The starting design is a 68-residue minibinder whose two helices lie against a bacterial GCN5-related N-acetyltransferase, mainly along a helix near the target's N-terminus.

Target sequence: MDNMKIRQATLADKIELLELEQRQIDAERPFNTAIKQQDAIYYDLNTLLSSAKSYVAVAEIENKIIGIGYAQIRDSKQAFVHDQHIYLGFMYVAPEYRGRRINKLIIETLVSWGKEKGISDFYLDVYSENDAAINAYKKAGFTESIIEMKLSLSS

Starting design: NEAEIRRKKRELARNEKYLAEVVAEYDEKFPEGNPADKARMAELRALMRPVGNIIRRLEREIAALEAQ

Co-folded model of the target and the binder:
Amino acid sequence: MDNMKIRQATLADKIELLELEQRQIDAERPFNTAIKQQDAIYYDLNTLLSSAKSYVAVAEIENKIIGIGYAQIRDSKQAFVHDQHIYLGFMYVAPEYRGRRINKLIIETLVSWGKEKGISDFYLDVYSENDAAINAYKKAGFTESIIEMKLSLSS
Amino acid sequence: NEAEIRRKKRELARNEKYLAEVVAEYDEKFPEGNPADKARMAELRALMRPVGNIIRRLEREIAALEAQ
């Protein structure tokens, strides 16, 4: 961790982010059989990198990006007491660097950015079978809020 | 020195502009180009890494010079 730093991603990082995106997709296939076997794409990286409403954080060791996450400001439902909240996405740490609390440092950076924007409510999604991620988020102070149910019919 | 910093900043700006043009063309065709676009998209993707590396190197060099 002595050589690790967390910084904002820029367009110069795009090719590494595209590569990390594919690694995340591959790591998530065991949790979601609906993911395409080829040509799966998760994110609009250009909007995430360029919008004033988003912040992409990367963890870097020796000029190599080994972890990522983004914060995106979103309008809250009319029914909610908060007008805006932050969605956290693209939460990924390369397997060879796990167990070093890099995800915690990324979360802290994203939450700090959100607090500077005056936002106190943070949401993320995690696959139900991803116990490691669920446990990490609970240790970071997240609690379960809503469960997405799906029904897949053969056709 | 200041002259070296100015020279590197000009080089940085040229590379940033070039990368932005490469990315804009790639994104215009992404995610599903016609078959003729796939070869061009691969070329554009291949340009992103070396140009990105140049930009990140220049940023580090400028920061090191400014810290002296």

All structures and binding outcomes here are computed predictions, not measurements. Each mutant is built on the baseline, the best design so far. Residues belong to the binder unless marked as the target's.

Problem: Leu19, in the first helix, rests on target Leu11 and Ala12; Arg45, in the second, on target Ile15 and Leu18. Is p.Leu19Asp/p.Arg45Pro predicted to improve on the baseline?

Solution: No, it is a step backward, with no reliable pose. Charge against a nonpolar patch and proline within a helix are both plausible causes.

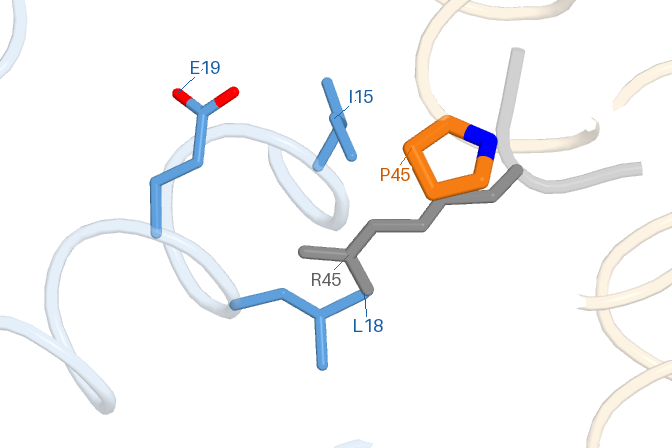
p.Arg45Pro overlaid on the earlier pose, with the old side chain gray, the new orange, and target Ile15, Leu18 and Glu19 blue. Only one of the repeated predictions is pictured each time, with dashes for its possible hydrogen bonds; the description keeps to bonds found in a majority of the models.

Problem: In the second helix, Arg49 touches target Ile15 and pairs with target Glu19, while Arg60 hydrogen-bonds to target Asn63. If the baseline acquires p.Arg49Leu/p.Arg60Pro, where would predicted binding move?

Solution: Far downward, most likely. The pose is uncertain, but leucine cannot form a salt bridge, and proline may distort the helix.

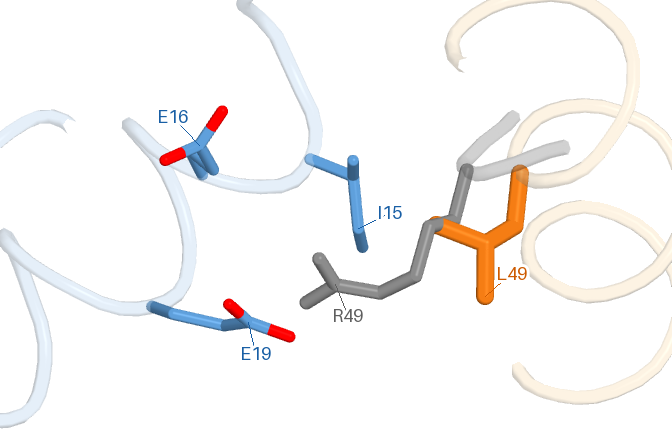
p.Arg49Leu overlaid on the earlier pose, beside target Ile15, Glu16 and Glu19.

Problem: Also in the second helix, Met48 lies against target Lys14, and Arg56 forms salt bridges with target Asp13, Glu16 and Glu60. Which way does modelled binding move with p.Met48Gly/p.Arg56Lys?

Solution: Downward, without a dependable pose. Glycine removes packing surface, and lysine may not reproduce arginine's reach across several acids.

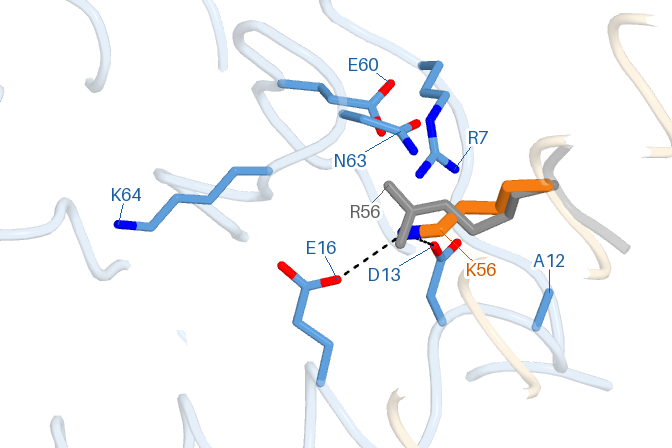
p.Arg56Lys near target Asp13, Glu16 and Glu60.

Problem: Ala20 grazes target Leu11, Ile55 covers target Ala12, and Arg60 meets target Asn63. Is p.Ala20Val/p.Ile55Met/p.Arg60Asn predicted to bind more tightly or more loosely?

Solution: Much more loosely. With no trustworthy placement, the contacts cannot say which change is responsible.

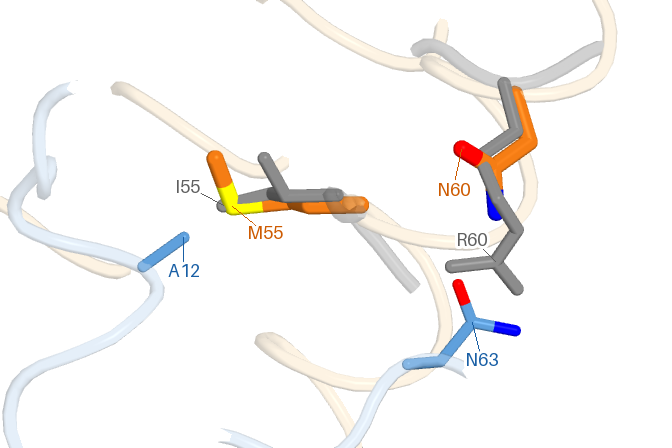
p.Ile55Met/p.Arg60Asn overlaid on the earlier pose, beside target Ala12 and Asn63.

Problem: Neither Tyr26, in the first helix, nor Ala36, in the second, touches the target consistently. Is p.Tyr26Glu/p.Ala36Gly expected to be an improvement?

Solution: Yes, and it becomes the baseline. Glu26 hydrogen-bonds to target Asn46 and takes over Asp27's salt bridge with target Lys14, while Lys38 pairs with target Asp39. These polar contacts may help, though Gly36, still without a partner, could act indirectly.

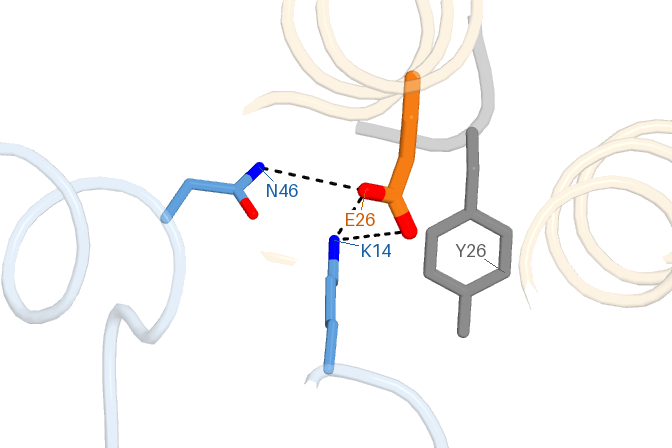
p.Tyr26Glu with target Lys14 and Asn46.

Problem: In this baseline, Ala20 and the second helix's Pro50 lack lasting target contacts. Supposing it acquires p.Ala20Arg/p.Pro50Thr, where would computed binding go?

Solution: Upward, most likely, and both changes are kept. Arg20 only brushes target Leu11, Thr50 gains no partner, and the Lys38 bridge disappears, so contacts explain little. Removing proline may relax the helix.

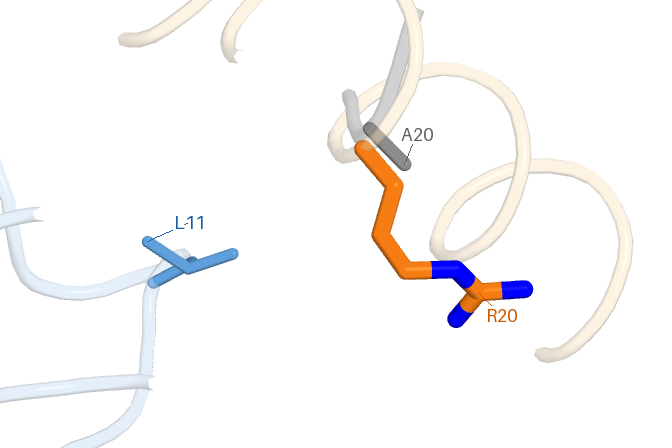
p.Ala20Arg beside target Leu11.

Problem: Arg56 now touches target Ala12 and pairs with target Asp13; Arg60 leans on target Asn63. Which way does predicted binding move with p.Arg56Tyr/p.Arg60Trp?

Solution: Sharply downward, with no settled pose. Bulky, neutral rings probably suit this acidic region poorly.

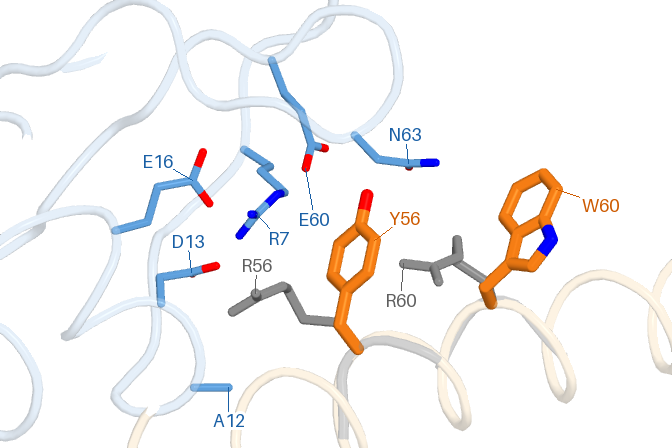
p.Arg56Tyr/p.Arg60Trp overlaid on the earlier pose, near target Ala12, Asp13, Glu16 and Asn63.

Problem: Arg20 skims target Leu11, and Asp27, further along the first helix, hydrogen-bonds to target Asn46. Is p.Arg20Tyr/p.Asp27Leu modelled as tighter or looser?

Solution: Far looser, and its placement is unclear. Leucine's side chain cannot keep the hydrogen bond, which may contribute.

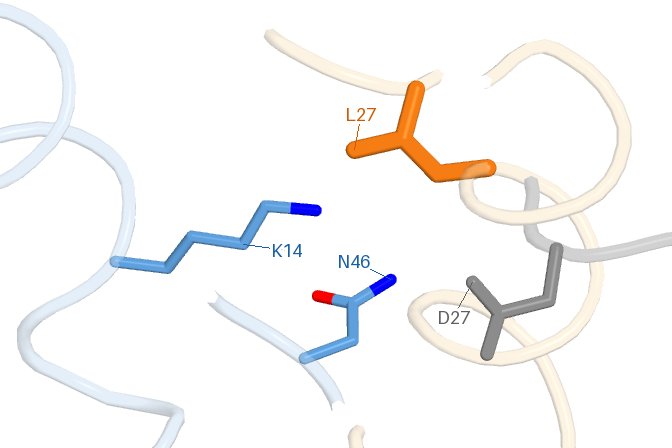
p.Asp27Leu overlaid on the earlier pose, beside target Lys14 and Asn46.

Problem: Glu26 engages target Lys14 and Asn46, while Pro31 in the first helix and Asn34 in the loop have no regular target partner. Does p.Glu26Tyr/p.Pro31Ala/p.Asn34Lys improve predicted binding?

Solution: Yes, and all three carry forward. Tyr26 now meets target Leu18, Val23 and Asp27 regain target Lys14, and Phe30 settles against target Ile41. Since removing Tyr26 also accompanied a gain, context probably matters: Ala31 or Lys34, neither engaging the target, may reposition the helix.

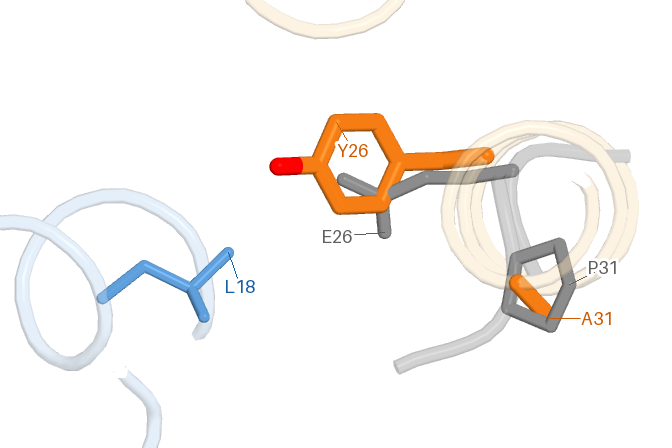
p.Glu26Tyr/p.Pro31Ala with target Leu18, the two binders superimposed.

Problem: Lys34 and Thr50 make no persistent target contact. If the baseline takes on p.Lys34Asn/p.Thr50Ala, where would modelled binding move?

Solution: Probably nowhere, and the baseline stays. The replacements find no partners either, suggesting that neither lysine nor threonine is specifically needed.

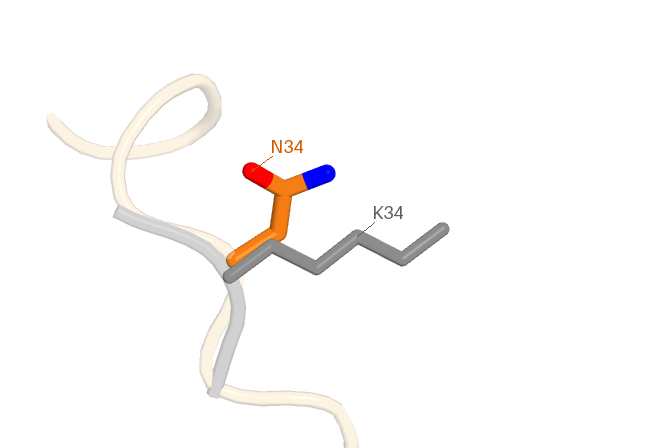
p.Lys34Asn, with no target residue close enough to draw.

Problem: Ile55 sits on target Ala12; Arg56 hydrogen-bonds to that residue's backbone and pairs with target Asp13 and Glu16. Which way does computed binding go with p.Ile55Tyr/p.Arg56Met?

Solution: Steeply downward. Both replacements touch target Ala12, but the salt bridges and hydrogen bond vanish. Packing alone seems a poor substitute.

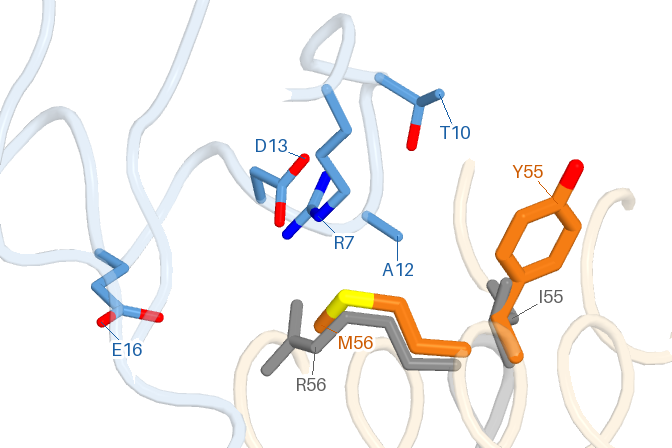
p.Ile55Tyr/p.Arg56Met near target Ala12, Asp13 and Glu16.

Problem: Arg45 and Met48 share target Ile15, Met48 also reaches target Lys14, and Gly52 lightly meets target Ala12. Is p.Arg45Leu/p.Met48Trp/p.Gly52Met expected to be tighter or looser?

Solution: Much looser, with no credible pose. Larger side chains at 48 and 52 may crowd the target's helix.

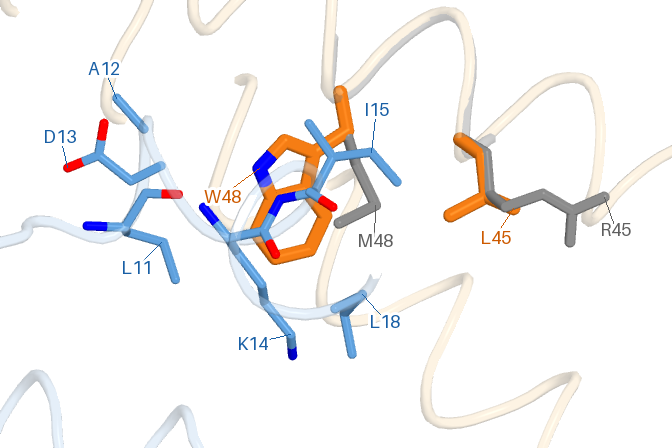
p.Arg45Leu/p.Met48Trp overlaid on the earlier pose, near target Lys14, Ile15 and Leu18.

Problem: Arg20 grazes target Leu11, and Tyr26 rests on target Leu18. Is p.Arg20Trp/p.Tyr26Ile a predicted improvement?

Solution: No, a large step backward, with no reliable contacts to explain it. Tryptophan may be too bulky, or isoleucine may supply neither tyrosine's reach nor glutamate's polar bonds.

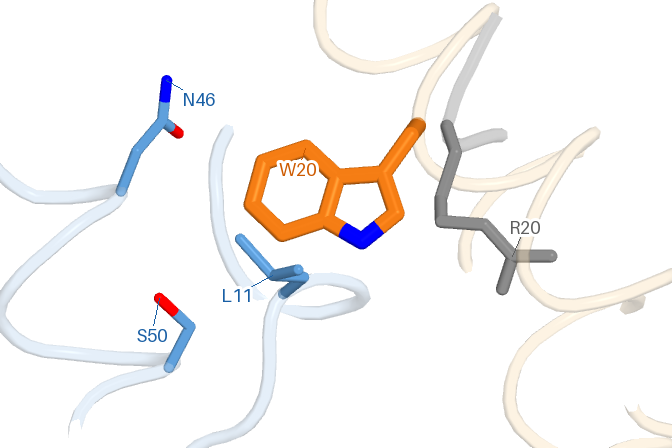
p.Arg20Trp near target Leu11, Asn46 and Ser50.

Problem: Leu19 covers target Leu11 and Ala12, Phe30 meets target Ile41, and Arg45 touches target Ile15. Given p.Leu19Ile/p.Phe30Ile/p.Arg45Trp, where would predicted binding head?

Solution: Far downward, most likely. Trp45 spreads across target Ile15, Leu18 and Glu19, but Ile19 loses target Ala12, Met48 loses target Lys14, and Ile30 and Tyr26 disengage. The scattered losses apparently outweigh the local gain.

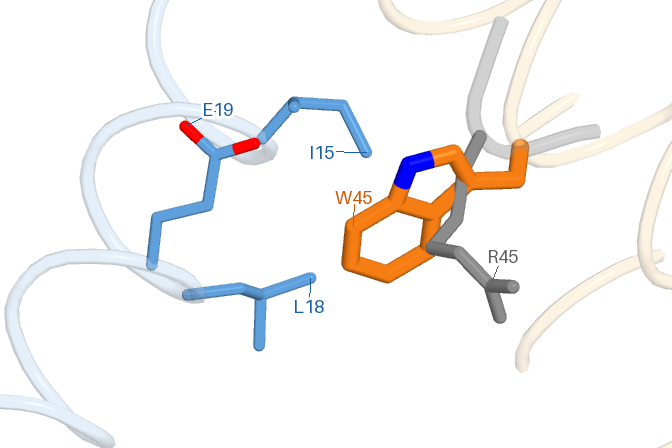
p.Arg45Trp with target Ile15, Leu18 and Glu19.

Problem: Arg20 brushes target Leu11, while Arg49 lies along target Ile15 and pairs with target Glu19. Which way does modelled binding move with p.Arg20Glu/p.Arg49Gln?

Solution: Strongly downward. Both nonpolar contacts survive, but the salt bridge does not. That loss may be responsible, as may added negative charge facing an acidic target.

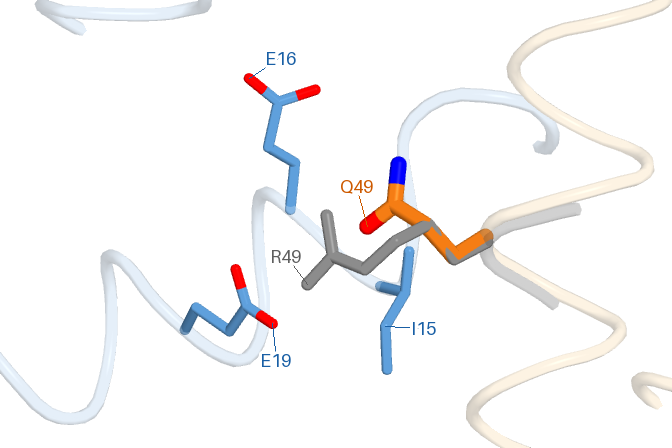
p.Arg49Gln beside target Ile15, Glu16 and Glu19.

Problem: Arg20 just reaches target Leu11, and Asp27 bonds with target Lys14 and Asn46. Is p.Arg20Met/p.Asp27His computed to be tighter or looser?

Solution: Far looser, with an unresolved pose. Histidine lacks the negative charge that complements the lysine, a likely contributor.

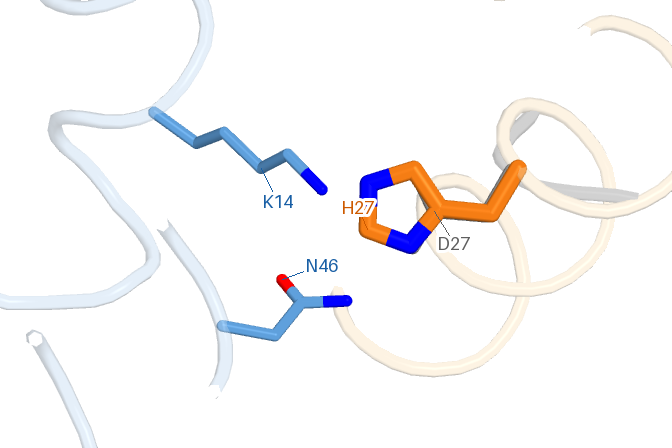
p.Asp27His overlaid on the earlier pose, beside target Lys14 and Asn46.

Problem: Leu19 and Val23 both press on target Leu11, and Arg49 engages target Ile15 and Glu19. Is p.Leu19Arg/p.Val23Glu/p.Arg49Ala predicted to beat the baseline?

Solution: No, it falls far behind and cannot be placed reliably. Charges probably disrupt the nonpolar patch, while alanine forfeits a salt bridge.

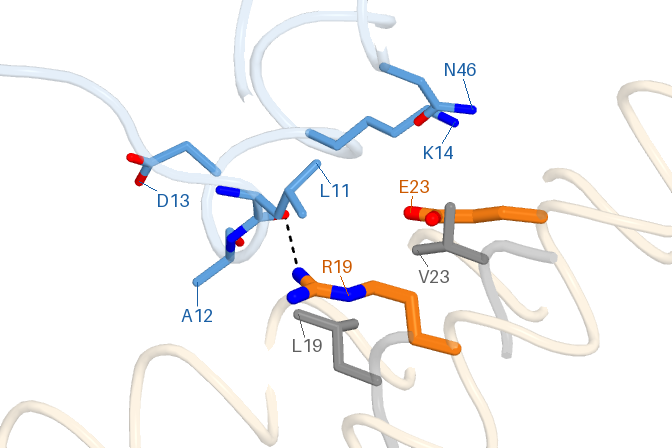
p.Leu19Arg/p.Val23Glu near target Leu11, Ala12, Lys14 and Asn46.

The best design overall is p.Ala20Arg/p.Pro31Ala/p.Asn34Lys/p.Ala36Gly/p.Pro50Thr, with Tyr26 restored. It has a confidently modelled interface and is predicted to bind far better than the start.

Final design: NEAEIRRKKRELARNEKYLREVVAEYDEKFAEGKPGDKARMAELRALMRTVGNIIRRLEREIAALEAQ

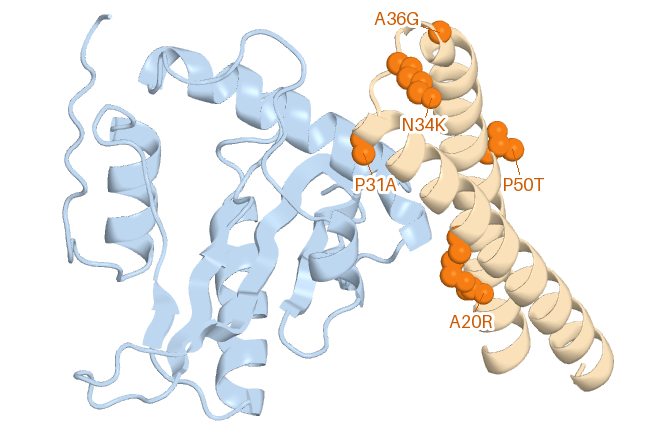
The final complex, with the target pale blue, the binder pale orange, and side chains that differ from the start as orange spheres.

The predictions favor a nonpolar core bordered by complementary charges. Moderately sized hydrophobic residues, Leu19, Val23, Met48 and Ile55, join the stem of Arg45 to cover target Leu11, Ala12, Lys14 and Ile15. The aromatic rings of Tyr26 and Phe30 reach target Leu18 and Ile41. Around them, the preferred pattern is an acid at 27 for target Lys14 and Asn46, arginine at 49 for target Glu19, and arginine at 56 for target Asp13 and Glu16. Because changes always come in groups, each position's share is an inference.

The retained changes lie at or beyond the interface's edge, and include removing two helical prolines. The predictions thus favor refining the scaffold while preserving its contacts, and avoiding new helical prolines, charges at 19 and 23, extra bulk at 45, 48 and 52, and neutral replacements for the salt-bridging residues.